Design review: a 63-residue minibinder against a Knr4/Smi1-like domain protein

The target is a Knr4/Smi1-like domain-containing protein from Paenibacillus glacialis; the sequence shown may be one domain of it.

Target sequence: MGVSRWLFVDGPVEENIMNTVEKSFGVSFLSDYKECVIKFNGGYPEPNKFDFDNGIQGVFNDLISFTNEDLNIQMFYNFNLDTFTRGIVPFARDPFGNLLCFDYRESKKEPQIIFYNHEESDFVLICNSFTELLGRMYSIEDEEG

Starting design, the first current lead: RRRRSFESEEELRRELMEEFEEEARELGLSEEDIEEIMSVLKRLKIRDFYTYFIYMVKKFRKR

This is the structural model for those sequences.
């Protein structure tokens, strides 16, 4: 079904802020993610459920804001510098403190989407791109309706 | 999230901050670290309290 709207958006992100973050992380964000963030920074997608390969359901709670003074994408990156291998960039979170991340370790141009479980300190592959992730999302109502 | 009155939200914020402060002490964080966390919780959206707390505790316990 795919994401149809974004709620609770923090506001637009200027290109210079985006470029500063890219330089700080040593990555180039792909255009699908950048275009989404420019419009929907910090937003909550609807629908927001996805499935892992083993059939377990995951939840995309919100994009990590670029501009929230108290809890932004730079802070999430810094929180995990000593734990994450370089090249793993958190960009969204679930409701339980876990993170969805871009994995640049094997590809600078086509990072995969991985899930960080903060309690088990492990990563699980979700899918191959931001566009794919958003296109897969569904709601429980959609299933029953 | 659902909307709440200003006064009700302030009461919820205070109660949650007390709970997180107690948890931080039980986890052994220093007074300086607890003050830093609490200062942010005063202005942070309540929905962000848990995520902020778990990652700040993780950060401080690595030092």
């Amino acid at each position: 079904m795919g994401v149809s709207r974004w709620l609770f958006v923090d506001g637009p992100v200027e290109e210079n802020i985006m470029n500063t973050v890219e330089k700080s992380f040593g990555v180039s964000f792909l255009s699908d993610y950048k275009e989404c963030v420019i419009k929907f920074n910090g937003g909550y997608p609807e629908p927001n459920k996805f499935d892992f390969d083993n059939g377990i359901q995951g939840v995309f709670n919100d994009l990590i804001s670029f501009t929230n003074e108290d809890l932004n994408i730079q802070m999430f990156y810094n929180f995990n510098l000593d734990t994450f291998t370089r090249g793993i960039v958190p960009f969204a979170r679930d409701p339980f403190g876990n993170l969805l991340c871009f994995d640049y370790r094997e590809s600078k141009k086509e990072p995969q989407i991985i899930f960080y479980n903060h309690e088990e300190s492990d990563f699980v592959l979700i899918c191959n791109s931001f566009t794919e992730l958003l296109g897969r999302m569904y709601s429980i109502e959609d299933e029953e309706g | 999230r659902r909307r709440r009155s200003f006064e009700s939200e302030e009461e919820l914020r205070r109660e949650l901050m007390e709970e997180f402060e107690e948890e931080a002490r039980e986890l052994g964080l220093s007074e300086e670290d607890i003050e830093e966390i609490m200062s942010v919780l005063k202005r942070l959206k309540i929905r962000d309290f848990y995520t902020y707390f778990i990652y700040m505790v993780k950060k401080f316990r690595k030092r």

The structures and binding effects described here all come from a structure prediction model; they are plausible guesses, and none has been measured.

1. The first mutant is L44V/R47A/M56F/K59N, with position 44 in the loop before helix 3 and the others on that helix. It is a poorer predicted binder than the starting design, which stays the current lead. In the lead, L44 packs against the target's D70, R47 hydrogen-bonds to Y44, M56 packs on F79 and K59 only grazes F79. The mutant has no dependable modelled placement, so its new contacts can't be read, and the loss can't be pinned on any one edit.

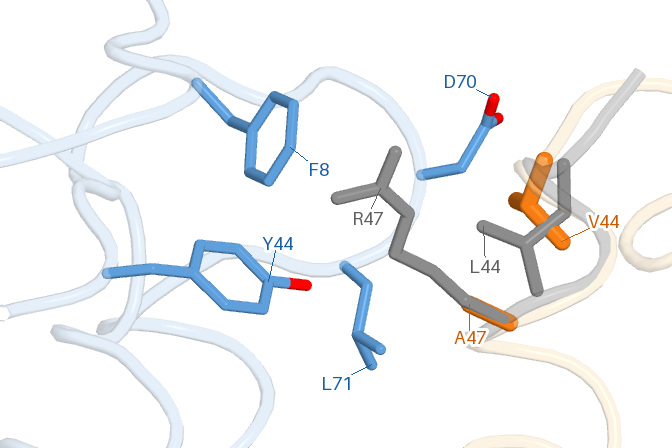
Close-up of R47A and L44V laid onto the earlier design's pose, near target residues Y44, D70 and L71, with the old side chains gray, the new ones orange and the target blue. Dashes in these pictures mark polar contacts in a single prediction; the discussion ignores those that don't recur across predictions.

2. R43A/I54F changes the end of helix 2 and the middle of helix 3. This mutant is also a poorer predicted binder, and the lead is unchanged. R43 forms a salt bridge with the target's D70, while I54 packs on G97 and H118. Alanine has no charge to offer D70, which probably hurts, but the larger F54 may contribute too. The model gives no reliable pose to separate them.

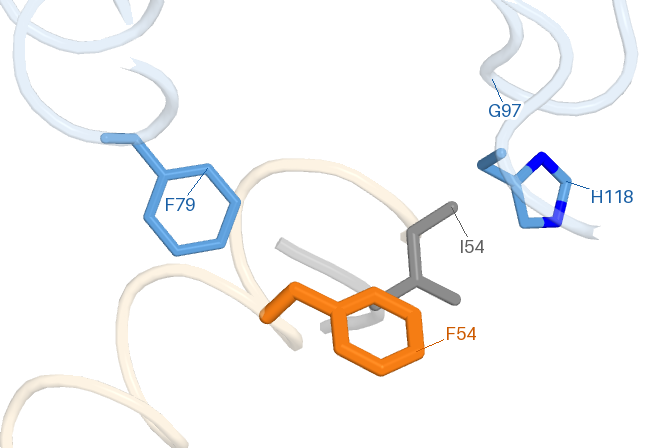
Close-up of I54F beside target residues F79, G97 and H118.

3. K45R/V57A pairs a loop edit with one on helix 3. It is a better predicted binder and becomes the current lead. R45 keeps the salt bridge that K45 made with the target's D10, although it also sits near R93, a like charge. Position 57 has no steady target contact before or after, and V40 on helix 2 loses its packing on D70. These contacts don't explain the gain.

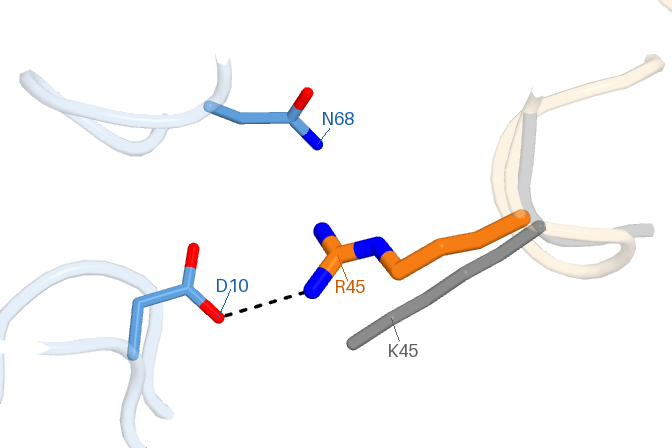
Close-up of K45R near target residues D10 and N68.

4. M56P/K62R places both edits on helix 3, the second near the chain's end. The mutant is a far poorer predicted binder, so the lead stands. M56 had packed on the target's F79, and K62 had brushed D82 and T83. Proline fits badly inside a helix, so M56P is the likelier cause, though the two edits were not tested apart and the predicted pose is too uncertain to show what replaces the old contacts.

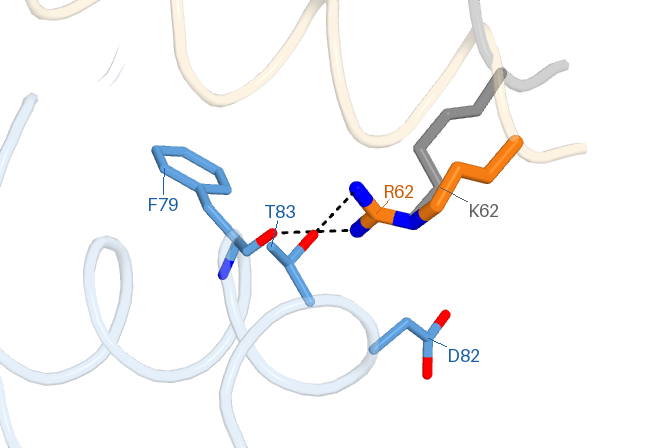
Close-up of K62R near target residues F79, D82 and T83.

5. E18R/E35R/T51E/M56A spreads its edits over all three helices. It is a far poorer predicted binder and is not carried forward. E18 and E35 make no steady target contact in the lead. T51 packs on the target's F76 and hydrogen-bonds to R93, and M56 packs on F79. Putting a charged glutamate against F76 is a plausible problem, but four edits arrive together and the model doesn't place the mutant with confidence.

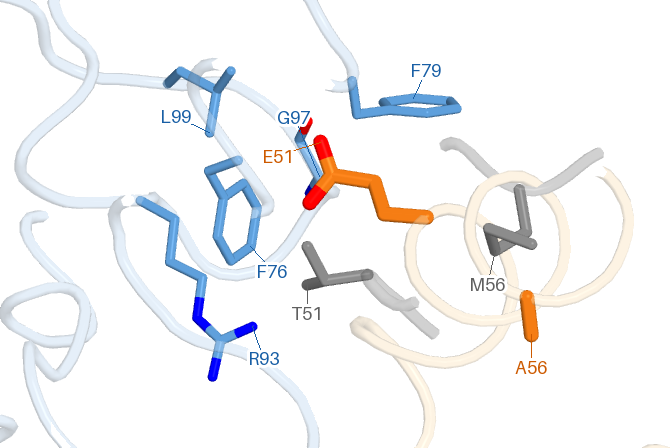
Close-up of T51E and M56A near target residues F76, F79, R93, G97 and L99.

6. D48K/Y55R alters two helix 3 residues that face the target. The result is a far poorer predicted binder, and the lead remains. D48 forms a salt bridge with the target's R93, hydrogen-bonds to N68 and packs on L71. Y55 packs among F76, F79, N80 and L99, and its side chain hydrogen-bonds to the backbone of G97. Lysine at 48 would set positive charge against R93, a likely penalty; swapping the aromatic Y55 may add to it. No trustworthy pose emerges.

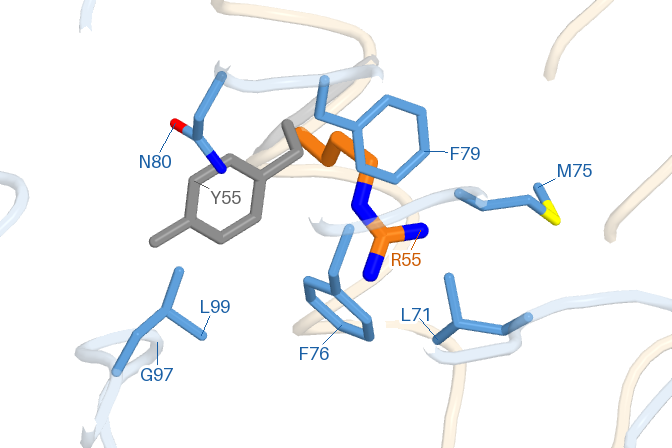
Close-up of Y55R laid onto the earlier design's pose, near target residues F76, F79, N80, G97 and L99.

7. M56A/K59Y edits neighboring turns of helix 3. This mutant is a better predicted binder and becomes the current lead. The small A56 still packs on the target's F79, and Y59 now packs there too, where K59 had no steady contact. The aromatic ring probably suits F79 better than lysine's charged chain does, but the edits came as a pair, so neither can claim the gain alone.

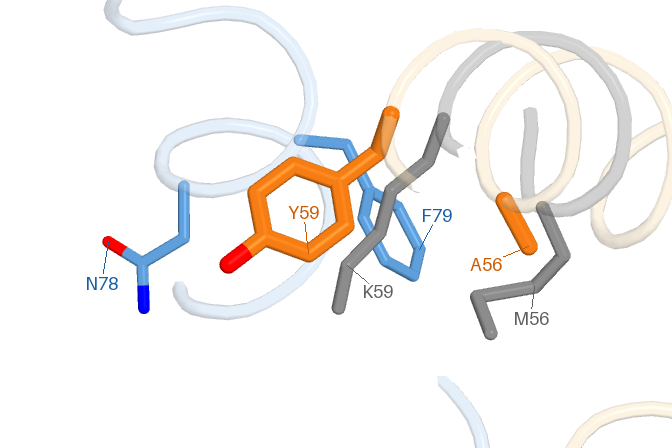
Close-up of M56A and K59Y near target residues N78 and F79.

8. D48A/K62Q trims one side chain near the start of helix 3 and neutralizes another near its end. It is a far poorer predicted binder, so the lead is kept. A48 merely grazes the target's L71 and R93, where D48 had packed on L71 and paired with R93. Q62 loses K62's hydrogen bond to T83 and touches D82 and T83 only lightly. The missing negative charge opposite R93 is the likelier reason.

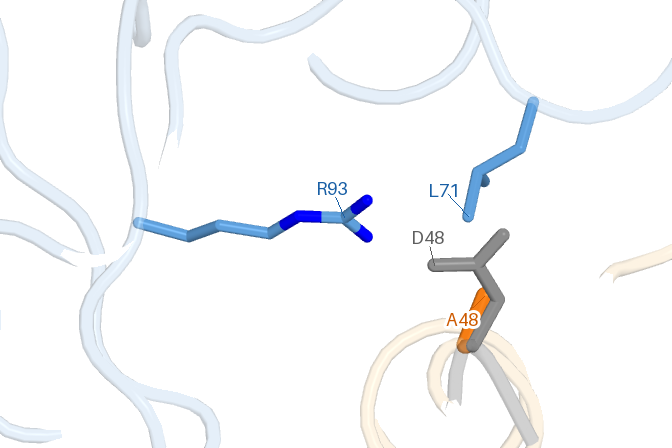
Close-up of D48A near target residues L71 and R93.

9. R43M/A56K returns to the end of helix 2 and the middle of helix 3. The mutant is a far poorer predicted binder and is dropped. In the lead, R43 pairs with the target's D70 and A56 packs on F79. Methionine can't form that salt bridge, which probably costs binding; lysine's charge beside F79 may hurt as well. The modelled complex is too uncertain to divide the blame.

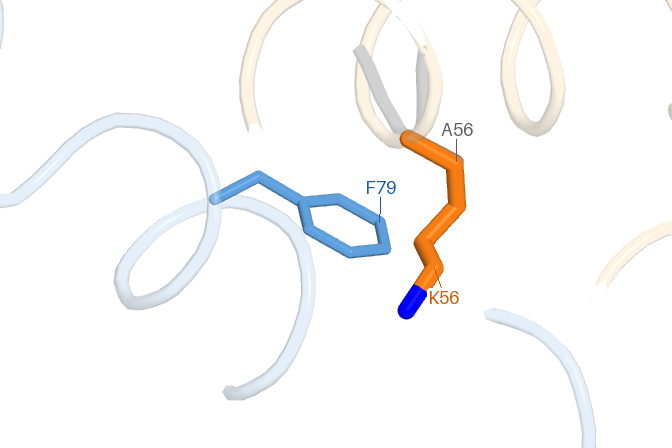
Close-up of A56K laid onto the earlier design's pose, near target residue F79.

10. Y59Q/K62I changes two positions toward the end of helix 3. As a predicted binder it is about level with the lead, which stays in place. Q59 still packs on the target's F79, and its side chain gains a hydrogen bond to the backbone of N78. I62 gives up the hydrogen bond to T83 and packs on D82 instead. The new contacts may simply offset the old ones.

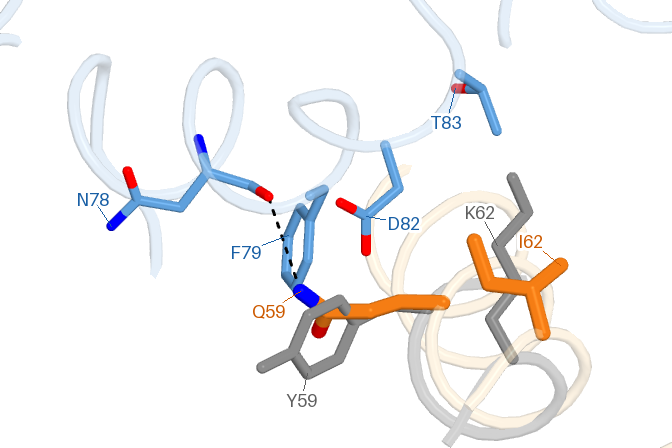
Close-up of Y59Q and K62I near target residues N78, F79, D82 and T83.

11. R45E/Y50F joins a charge reversal in the loop to the removal of a hydroxyl on helix 3. The mutant is predicted to bind about as well as the lead, which does not change. R45 sits near the target's R93 in the lead, whereas E45 has no steady contact. F50 keeps Y50's packing on F96 and adds G97. Packing at position 50 seems to depend on the ring more than the hydroxyl.

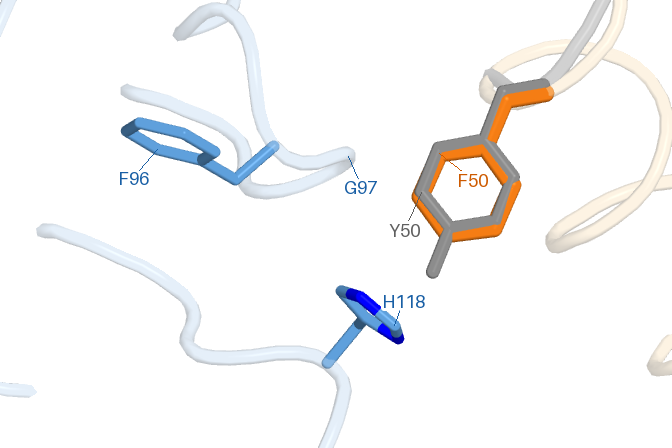
Close-up of Y50F near target residues F96, G97 and H118.

12. R43Y/L44Y/D48P/Y55F changes four residues that touch the target. It is a far poorer predicted binder, and the lead is untouched. The edits replace R43 and L44 at the target's D70, D48 at L71 and R93, and Y55 in its pocket of F76, F79, N80, L99 and Y116. Both salt bridges lose their charged partner, a sufficient explanation on its own. Y55F also removes the hydroxyl, but its share is unknown because the pose is unreliable.

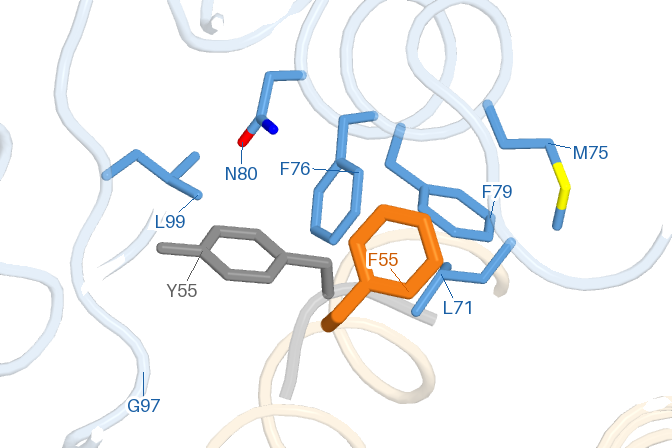
Close-up of Y55F laid onto the earlier design's pose, near target residues F76, F79, N80, G97 and L99.

13. R3Y/K62G edits the loop at the start of the chain and the end of helix 3. It is a better predicted binder and takes over as the current lead. Residue 3 has no steady target contact as either arginine or tyrosine. G62 gives up K62's hydrogen bond to the target's T83 and gains nothing in return. The contacts therefore leave the improvement unexplained, though they suggest that the T83 bond is dispensable.

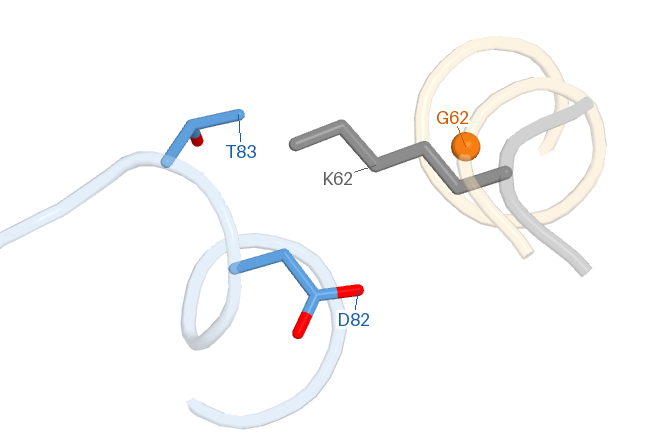
Close-up of K62G near target residues D82 and T83.

14. R1S/L44I/R47E/F49I combines an edit at the chain's start with three in and around the beginning of helix 3. This mutant is a better predicted binder and becomes the current lead. I44 keeps the packing on the target's D70. E47 swaps R47's hydrogen bond to Y44 for light touches on Y44 and R93, and positions 1 and 49 make no steady contact. Elsewhere D48 gains a hydrogen bond to N68, while T51 loses its packing on R93. Negative charge at 47 may suit nearby R93, but the gain belongs to the set.

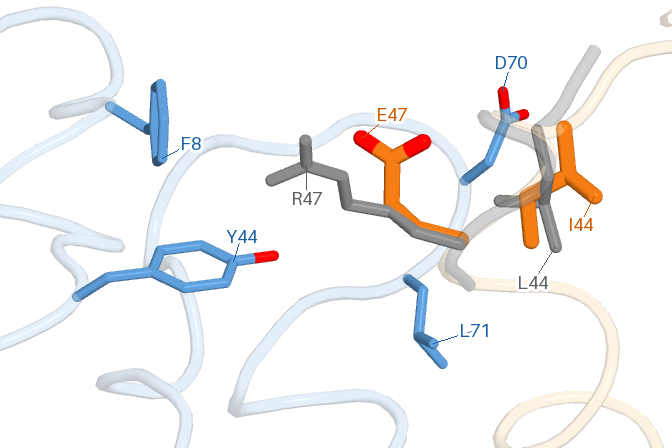
Close-up of L44I and R47E near target residues F8, Y44, D70 and L71.

15. R2L/L12A/I54V/Y59P touches the starting loop, helix 1 and two helix 3 positions. It is a far poorer predicted binder, leaving the lead as it was. V54 still packs on the target's H118, and positions 2 and 12 have no steady contact before or after. P59 loses Y59's packing on F79, and D48 loses its hydrogen bond to N68. Proline within helix 3 is the likeliest culprit, though not an isolated one.

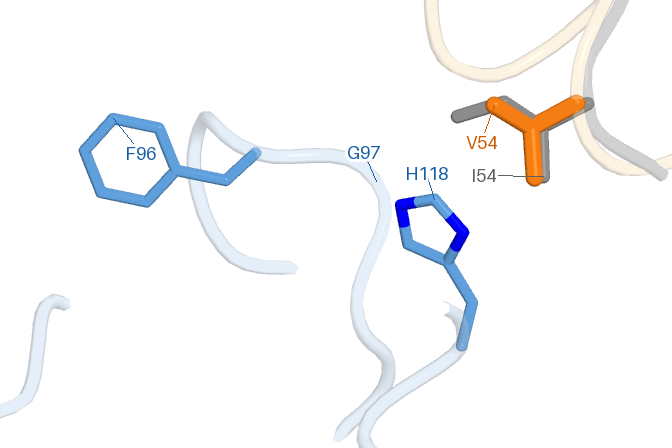
Close-up of I54V near target residues F96, G97 and H118.

16. S5G/S39E edits the starting loop and helix 2. The mutant matches the lead as a predicted binder, and the lead is retained. Neither position has a steady target contact before or after, so the unchanged prediction is consistent with both lying outside the interface.

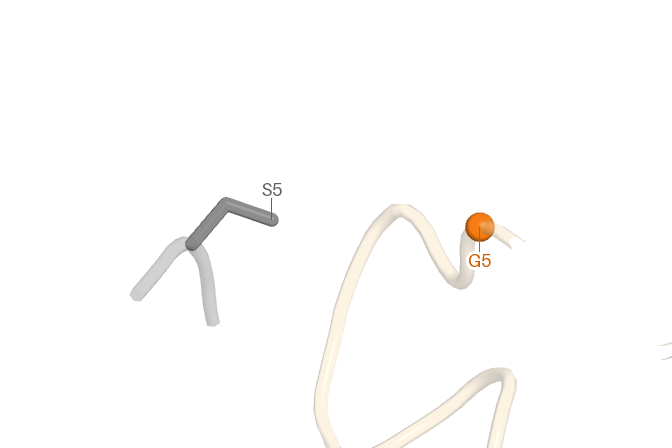
Close-up of S5G with the old binder laid onto the new pose, where no target residue is close enough to be drawn.

17. L12A/I46P changes helix 1 and the first turn of helix 3. Its predicted binding is about the same, so the lead stays put. Neither residue steadily touches the target in either version. Proline is often tolerated at the start of a helix, which may be why it does little harm at 46.

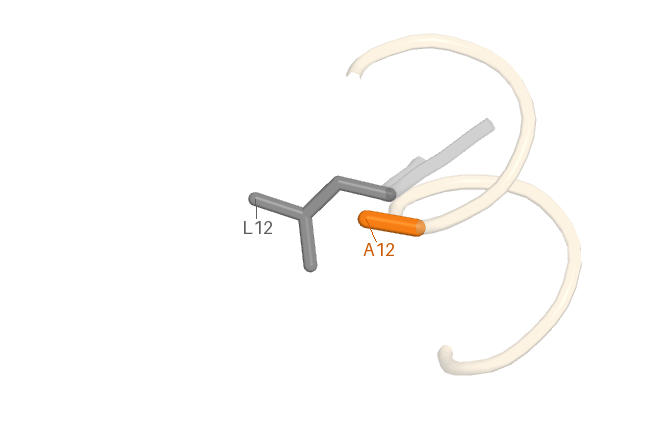
Close-up of L12A, where no target residue is close enough to be drawn.

The best design overall is the mutant from trial 14, a far better predicted binder than the starting design.

Final design: SRYRSFESEEELRRELMEEFEEEARELGLSEEDIEEIMSVLKRIRIEDIYTYFIYAAKYFRGR

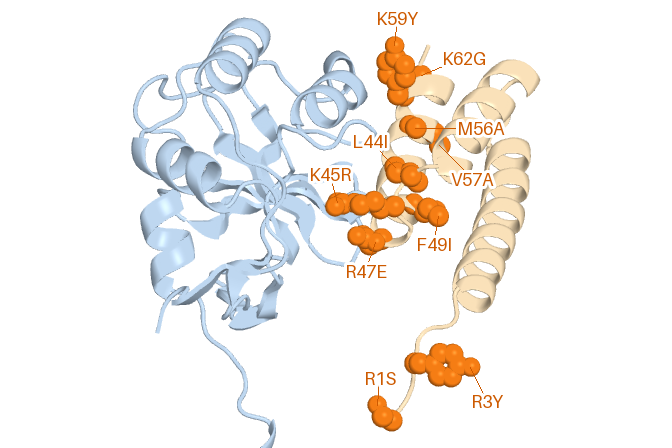
The whole final complex, with the target pale blue, the binder pale orange and the side chains that differ from the start shown as orange spheres.

The predictions favor a binder that meets this target mainly through helix 3, with help from the end of helix 2 and the loop between them. Keep arginine at 43 for the target's D70 and aspartate at 48 for R93: every replacement tried at either position went with a poorer prediction, though always alongside other edits. Keep tyrosine at 55, where an aromatic ring sits among F76, F79, L99 and Y116 and the side chain reaches the backbone of G97; arginine and phenylalanine both appeared only in failing combinations. An aromatic residue at 50 suits F96, with or without its hydroxyl.

Against F79, a small alanine at 56 works alongside tyrosine at 59, and glutamine at 59 is also tolerated. At 44, a compact greasy side chain such as isoleucine can pack on D70. Position 54 is best left as isoleucine for now, since phenylalanine and valine were never tested alone. Lysine at 58, which contacts N80, T83 and Y116, was never varied and is a sensible one to keep.

Avoid proline inside helix 3, positive charge at 48, and charge pressed against F76 or F79. The side chain at 62 looks dispensable, as glycine there sits in the best design. Residues far from the target, such as 5, 12 and 39, offer room for change with little predicted effect on binding.